# Mutating an antibody Fv against a bacterial AtuA-like protein

The starting design was an antibody Fv seated against helices and loops of a bacterial AtuA-like ferredoxin-fold domain-containing protein. All structures and outcomes described here were predicted by a model, not measured in experiments.

Target: MSDRVNVRLVDVAHARSGDKGDTANVGVIALRPEWYDLLARELTVERVAGHFRGMIDGPVERFELPNLNALNFLLHGALDGGGTLSLKTDAQGKVYSTALLRMVLHVPADEAERLGLPAAGAA

Starting design: VH: EVQLVQSGAEVKKPGESLKISCKGSGYEDDDYIFGWVRQMPGKGLEWMGMIDLDIMMPRYSPSFQGQVTISADKSITTAYLQWSSLKASDTAMYYCARFDKDKNSFGIVPWGQGTLVTVSS VL: DIVMTQTPLSSPVTLGQPASISCRSSQSPLDSDRKPSVSWLQQRPGQPPRLLIYKNDNRESGVPDRFSGSGAGTDFTLKISRVEAEDVGVYYCMQNKGRLRTFGGGTKVEIK

Structure prediction before any mutation:
Amino acid sequence: MSDRVNVRLVDVAHARSGDKGDTANVGVIALRPEWYDLLARELTVERVAGHFRGMIDGPVERFELPNLNALNFLLHGALDGGGTLSLKTDAQGKVYSTALLRMVLHVPADEAERLGLPAAGAA
Amino acid sequence: EVQLVQSGAEVKKPGESLKISCKGSGYEDDDYIFGWVRQMPGKGLEWMGMIDLDIMMPRYSPSFQGQVTISADKSITTAYLQWSSLKASDTAMYYCARFDKDKNSFGIVPWGQGTLVTVSS
Amino acid sequence: DIVMTQTPLSSPVTLGQPASISCRSSQSPLDSDRKPSVSWLQQRPGQPPRLLIYKNDNRESGVPDRFSGSGAGTDFTLKISRVEAEDVGVYYCMQNKGRLRTFGGGTKVEIK
Repeated sequence: MSDRVNVRLVDVAHARSGDKGDTANVGVIALRPEWYDLLARELTVERVAGHFRGMIDGPVERFELPNLNALNFLLHGALDGGGTLSLKTDAQGKVYSTALLRMVLHVPADEAERLGLPAAGAA
Repeated sequence: EVQLVQSGAEVKKPGESLKISCKGSGYEDDDYIFGWVRQMPGKGLEWMGMIDLDIMMPRYSPSFQGQVTISADKSITTAYLQWSSLKASDTAMYYCARFDKDKNSFGIVPWGQGTLVTVSS
Repeated sequence: DIVMTQTPLSSPVTLGQPASISCRSSQSPLDSDRKPSVSWLQQRPGQPPRLLIYKNDNRESGVPDRFSGSGAGTDFTLKISRVEAEDVGVYYCMQNKGRLRTFGGGTKVEIK
């Protein structure tokens, strides 16, 4: 029943982040246009919220920007006085885009082959 | 077996620095989050903060923000708790524990054995 | 911060009798998965804390079935159906919502 492969998000998307108040803003852009529909299917609000469990206090919102092959996530309650800033707001924002890109997608093997997705080593 | 092993007991004077450690062993996890808990003599448990070893981002309880530094070395799966200047009121047992995101809880892997820190003149 | 108010402070119990420990949270501890993020810990004398219950009512592996958790809203309960001598210790509730982690003040269970 192993008809799925692991695909690292960092291998199929680029991410950039910014800050607005206590919210981190993370844009995710497909590296190929044909991969956007996969990202939109896999990067649900629920999965992203689970990925950041323990790190944010508020909800996750998602906005689709299909004309840019991108998704934008708002991570509410992500920025706080704790590590504020460790006095570096920009550094804190970059953590969230890097952290999001560490997600691993579990994609049907036939779909991964059809889309030409780079397979992640299980190692 | 997965386990958390803490550094040994410490006897210190006020004003000295200290760094204690918690090492995880038993490779399997891709989401390693370590938490630190203080227990002053005869008192209950107090949450200090945590760090995610994958992104190296510490999060502090407001009561401990600026009082301690939480850090880690991912290459040896080790979290640290450190003070730049110890006070007598830092005398306590310090526990580490690992967070499980799916179960949203600490202690799926048994807690560390504790590090007793004694700060006295 | 979510404050966890735990009662009673001390629960002396006759062997074989039930014990019930309550926690009240100042706010609902529902997580993004819409389940209460409440854990129960046991600390036997001289030992580190041990997880008993996670996500309100899930018993951790190796925990005897005489331990059960329940609750909804802001009110949560740990029950020990038949207290045994090995159950002596201090019990803590803990909430894990978001970045916030807070403990109840503890309940000492001891044998009469």

Residues are numbered sequentially along each chain, not by an antibody scheme. In CDR-H2, heavy Ile55 and Met57 covered a hydrophobic patch formed by target Met55, Val95, Tyr96 and Ala99, while heavy Asp54 paired with target Arg102. Heavy Arg59 formed a salt bridge with target Asp80 and hydrogen bonds to target Tyr96 and the backbone of Met55 and Ala78. CDR-H3 and light Asp31 engaged target Arg53, and light Arg99 paired with target Asp57 and Asp80. Each round mutated the best design so far, called the incumbent.

Round 1. Heavy Met56Leu, Met57Leu and Lys103Ser together were predicted to strengthen binding and were carried forward. Heavy Met57 had rested on target Val95 and Tyr96, and leucine also reached Phe52, Met55 and Ala99. Heavy position 56, previously free of lasting contact, now lay against target Arg102, while heavy position 103 stayed unengaged. The pose shifted: heavy Asp31 paired with target Arg53 and heavy Ile33 met target Gly54 and Met55, but heavy Asp54 left target Arg102 and heavy Met50 left target Gly54. Fuller hydrophobic coverage may have helped, though no mutation was isolated.

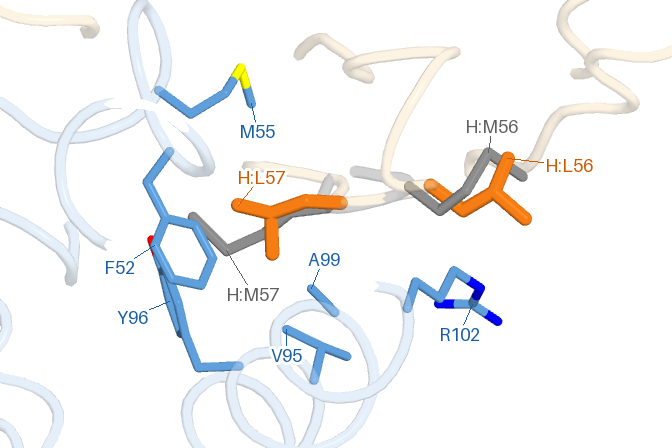
Heavy Met57Leu and Met56Leu beside target Phe52, Met55, Val95, Tyr96, Ala99 and Arg102, with old side chains gray, new ones orange and target residues blue. In every panel, a dashed line is a polar contact in that particular model; some don't hold up in repeat predictions, and the text doesn't count them.

Round 2. Heavy Asp102Phe, in CDR-H3, was predicted to weaken binding greatly and was discarded. The aspartate had formed a salt bridge with target Arg53, and the model could not place the variant with confidence. A bulky, uncharged ring was probably a poor substitute for a carboxylate beside that arginine.

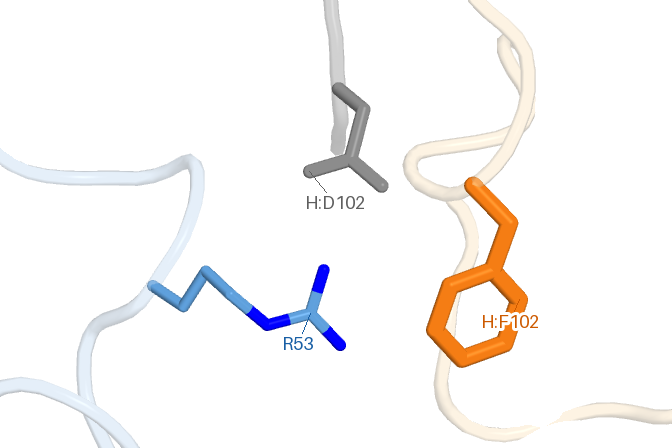
Heavy Asp102Phe beside target Arg53.

Round 3. Light Gly98Arg, in CDR-L3, made the design more likely to bind, by the model, and entered the incumbent. Glycine and arginine alike only grazed target Asp57, so direct contacts did not explain the gain. Positive charge near this acidic residue may have supplied longer-range attraction.

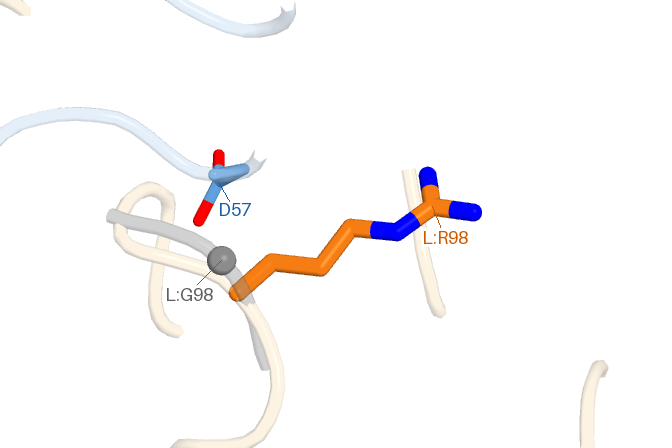
Light Gly98Arg near target Asp57.

Round 4. Combining heavy Asp52Met and Asp102Gln with light Leu100Lys was predicted to diminish binding sharply, and the incumbent stood. Heavy Asp52 had lain against target Met55, heavy Asp102 by now only brushed target Arg53, and light Leu100 had contacted target Asp80. No reliable pose emerged for the variant. As in round 2, heavy position 102 lost its negative charge, but either accompanying mutation could have been responsible.

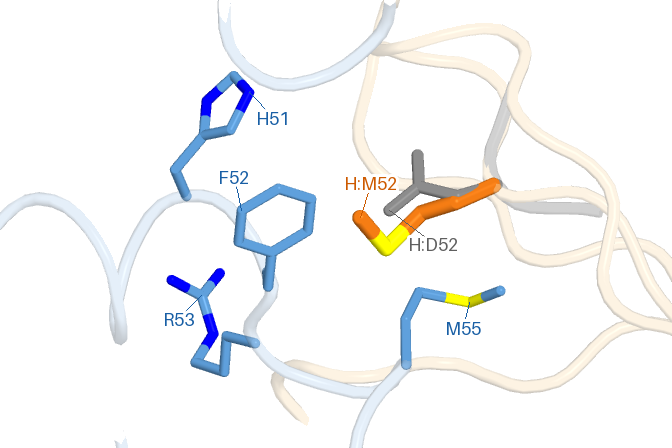
Heavy Asp52Met with target His51, Phe52, Arg53 and Met55.

Round 5. With heavy Leu56Val and Arg59Pro, the model rated the design far less likely to bind, and both were dropped. Heavy Leu56 had leaned on target Arg102. Heavy Arg59 had hydrogen-bonded to the backbone of target Met55, Gly77 and Ala78 and formed salt bridges with target Asp57 and Asp80. The variant's placement was uncertain, but proline can supply none of those polar interactions and may also have strained the antibody backbone.

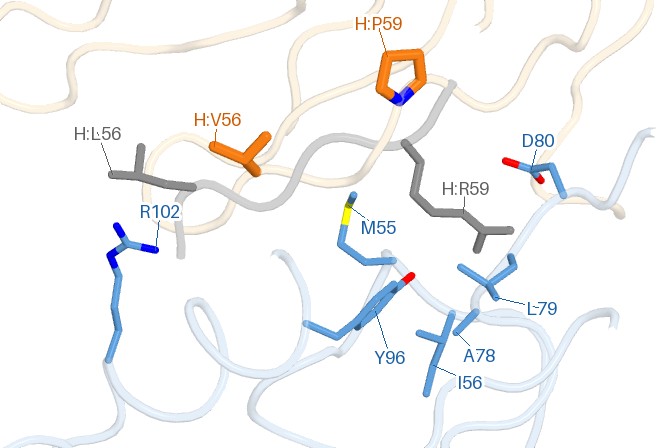
Heavy Arg59Pro and Leu56Val with target residues including Met55, Ala78, Asp80 and Arg102.

Round 6. Heavy Arg59Gly alone was predicted to weaken binding severely and was rejected. Glycine removed the side chain that had linked the target's loop backbone with its Asp57 and Asp80, and the model found no dependable arrangement for the complex. This suggested that the arginine served as an anchor, and that its loss could have sufficed to explain round 5.

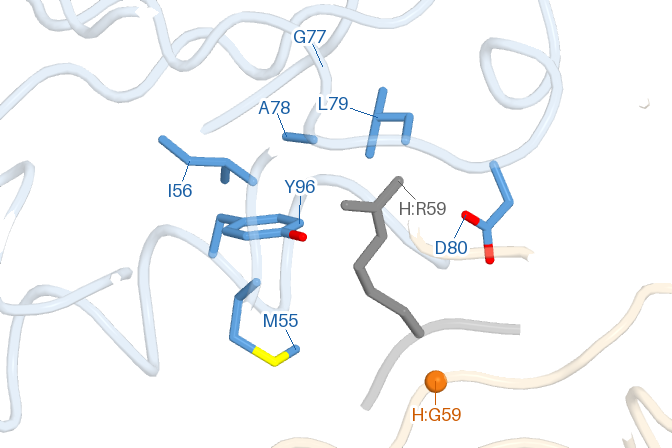
Heavy Arg59Gly among target Met55, Gly77, Ala78, Asp80 and Tyr96.

Round 7. Heavy Gly107Ala and light Asn56Ala left predicted binding essentially unchanged and were not adopted. Neither site, in CDR-H3 and CDR-L2 respectively, held a persistent target contact before or after. Heavy Lys101 stopped resting against target Arg53, with no evident net cost.

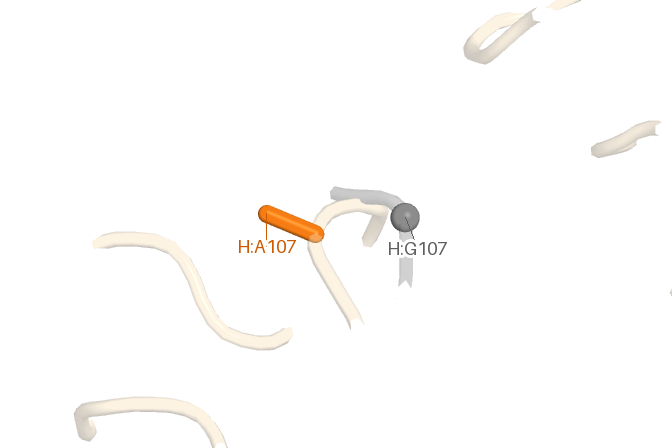
Heavy Gly107Ala, with no target residue close enough to be drawn.

Round 8. Heavy Asp100His with light Arg99Ser was predicted to boost binding, giving a new incumbent. Light Arg99 had stretched along target Gly54 to Asp57, hydrogen-bonding to the Gly54 backbone and forming a salt bridge with Asp57. Serine kept the position's main-chain hydrogen bond to target Asp57 and its packing against Met55, and made new hydrogen bonds to Asp57 and the Met55 backbone. Heavy position 100 remained out of steady contact, while heavy Ile55 gained contact with target Ala99. A compact residue may have fitted this target loop better, but the two mutations' effects were not separated.

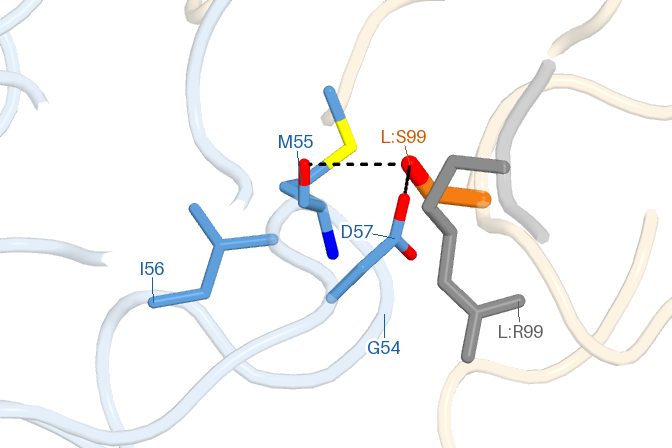
Light Arg99Ser alongside target Gly54, Met55, Ile56 and Asp57.

Round 9. Heavy Asn104Asp made no appreciable difference to predicted binding, so the incumbent was retained. Neither the amide nor the similarly sized acid engaged the target consistently from this CDR-H3 position, which probably explained why the added charge mattered little.

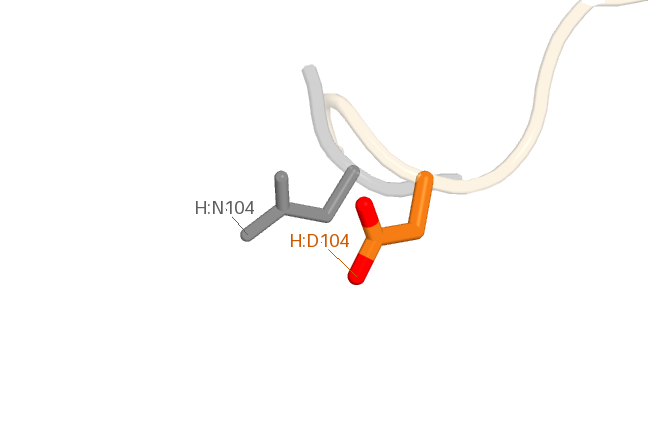
Heavy Asn104Asp, with no target residue near enough to appear.

Round 10. Heavy Leu57Lys and Arg59Thr, together with light Ser99Ala, were predicted to diminish binding greatly and were set aside. Heavy Leu57 had covered the hydrophobic patch, heavy Arg59 had held the target's loop backbone and Asp57, and light Ser99 had hydrogen-bonded to target Met55 and Asp57. The variant could not be positioned reliably. Placing a charge on the nonpolar patch and shortening the anchoring side chain were both plausible causes.

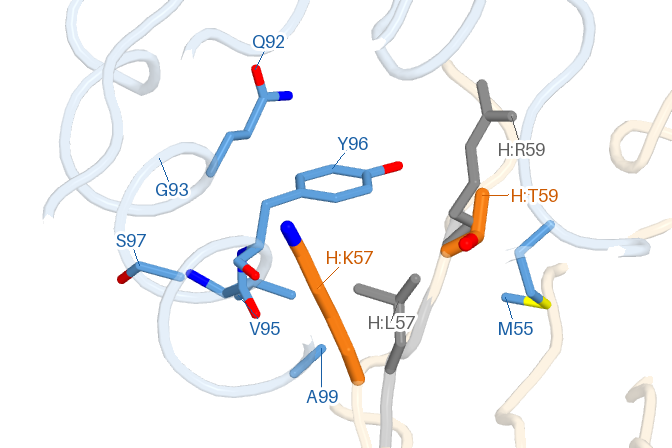
Heavy Arg59Thr and Leu57Lys with target Met55, Gln92, Val95, Tyr96 and Ala99.

Round 11. Heavy Met50Phe left the design less likely to bind, by the model, and methionine was kept. Both side chains sat against target Met55 from CDR-H2, but the variant lost the salt bridge between heavy Arg59 and target Asp57, along with the packing of light Ser99 against target Met55. The rigid ring may have disturbed neighbors that flexible methionine accommodated.

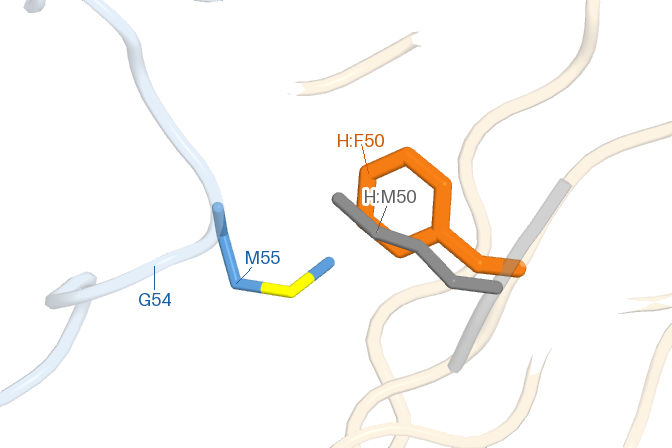
Heavy Met50Phe next to target Gly54 and Met55.

Round 12. Heavy Leu56Ile and Leu57Ile were predicted to weaken binding by a large margin, so both leucines stayed. Heavy Ile56 only skimmed target Arg102, and heavy Ile57 retained target Val95, Tyr96 and Ala99 but no longer reached Phe52 or Met55. Heavy Ile55 also lost its contact with target Ala99 and its backbone hydrogen bond to target Arg102. Isoleucine matches leucine in size but branches nearer the backbone, so shape apparently mattered at one or both sites.

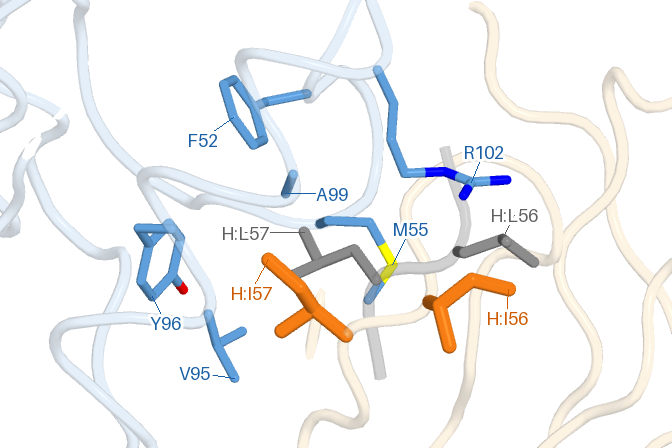
Heavy Leu57Ile and Leu56Ile facing target Phe52, Met55, Val95, Tyr96, Ala99 and Arg102.

Round 13. Heavy Met50Gly, Leu56Gln and Pro58Leu were jointly predicted to diminish binding and were not kept. Heavy Gly50 scarcely reached target Met55, heavy Gln56 still lay against target Arg102, and heavy position 58 exchanged a marginal contact with target Val95 for one with Met55. Heavy Leu57 lost target Ala99, and hydrogen bonds disappeared between heavy Ile55 and target Arg102 and between heavy Arg59 and target Ala78. Meanwhile, light Arg98 gained a salt bridge with target Asp57, and heavy Lys101 and light Arg101 hydrogen-bonded to the target backbone at His51 and Gly54, respectively. These additions seemingly could not offset a looser CDR-H2.

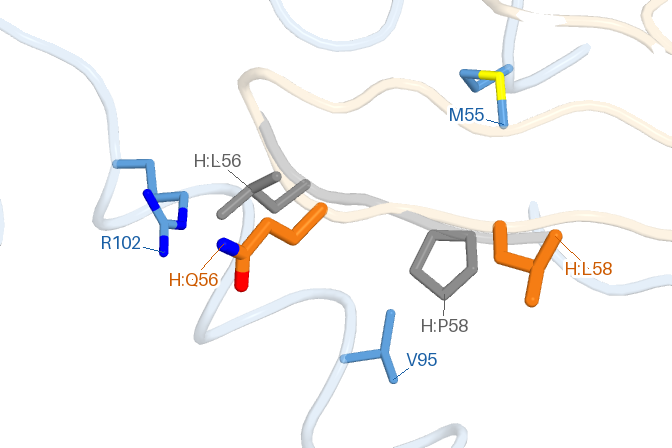
Heavy Pro58Leu and Leu56Gln with target Met55, Val95 and Arg102.

Round 14. Heavy Leu57Phe and Arg59Trp made binding much less likely, by the model, and the incumbent remained. Leucine had fitted the hydrophobic patch and arginine had bonded to the adjoining target loops, whereas the aromatic pair yielded no trustworthy pose. Tryptophan lacks arginine's charge and much of its hydrogen-bonding capacity, a likely liability given round 6. The phenylalanine could not be judged separately.

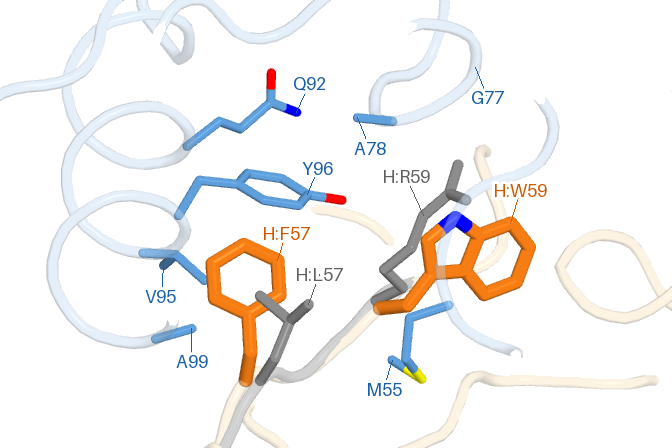
Heavy Arg59Trp and Leu57Phe near target Met55, Gly77, Ala78, Val95 and Tyr96.

Round 15. Heavy Phe106Leu with light Ser99Ala and Leu100Arg was predicted to strengthen binding, and the variant became the incumbent. Of serine's contacts with target Met55 and Asp57, light Ala99 kept only the main-chain hydrogen bond to Asp57. Light Arg100 just reached target Asp80, where leucine had no longer held steady contact. Heavy position 106 stayed unengaged, and heavy Arg59 lost its packing against target Met55. These contacts did not account for the gain, although charge attraction toward target Asp80 may have contributed.

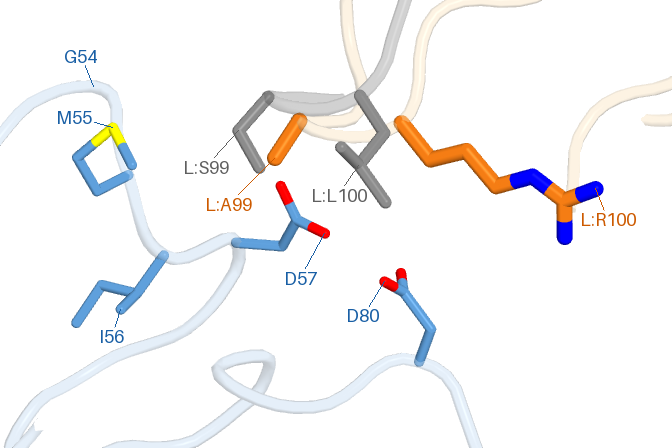
Light Ser99Ala and Leu100Arg beside target Gly54, Met55, Ile56, Asp57 and Asp80.

The round 15 design was the best overall and was predicted to bind far better than the start, with moderate confidence in its modelled interface. It carried heavy Met56Leu, Met57Leu, Asp100His, Lys103Ser and Phe106Leu, and light Gly98Arg, Arg99Ala and Leu100Arg.

Final design: VH: EVQLVQSGAEVKKPGESLKISCKGSGYEDDDYIFGWVRQMPGKGLEWMGMIDLDILLPRYSPSFQGQVTISADKSITTAYLQWSSLKASDTAMYYCARFHKDSNSLGIVPWGQGTLVTVSS VL: DIVMTQTPLSSPVTLGQPASISCRSSQSPLDSDRKPSVSWLQQRPGQPPRLLIYKNDNRESGVPDRFSGSGAGTDFTLKISRVEAEDVGVYYCMQNKRARRTFGGGTKVEIK

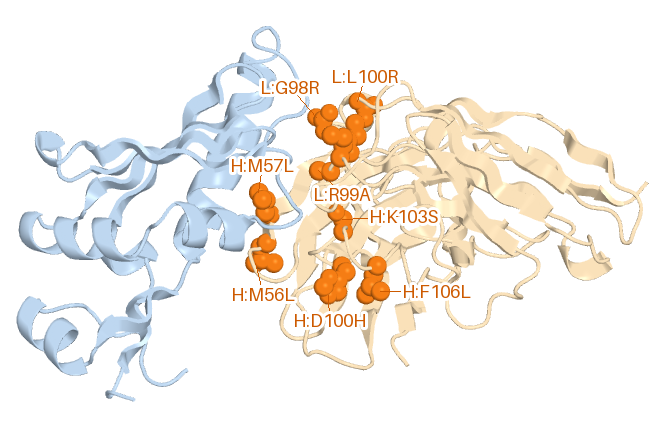
The final complex, with the target pale blue, the antibody pale orange and side chains that differ from the start as orange spheres.

The predictions favored an interface carried by CDR-H2. Leucine suited heavy position 57, spanning target Phe52, Met55, Val95, Tyr96 and Ala99, with heavy Ile55 extending the hydrophobic cover and heavy Leu56 against target Arg102. Heavy Ile33, Met50 and Asp52 surrounded target Met55. Heavy position 59 called for arginine, which combined hydrogen bonds to the target backbone with salt bridges to target Asp57 and Asp80. Near those acids, the favored CDR-L3 had arginine at light position 98 and, less certainly, a small residue at 99 that kept its main-chain hydrogen bond and arginine at 100.

The predictions argued against replacing heavy Arg59 or putting phenylalanine at heavy position 50 or 102. On evidence from combined mutations only, they also discouraged beta-branched residues at heavy positions 56 and 57, and a charged side chain on the target's hydrophobic patch.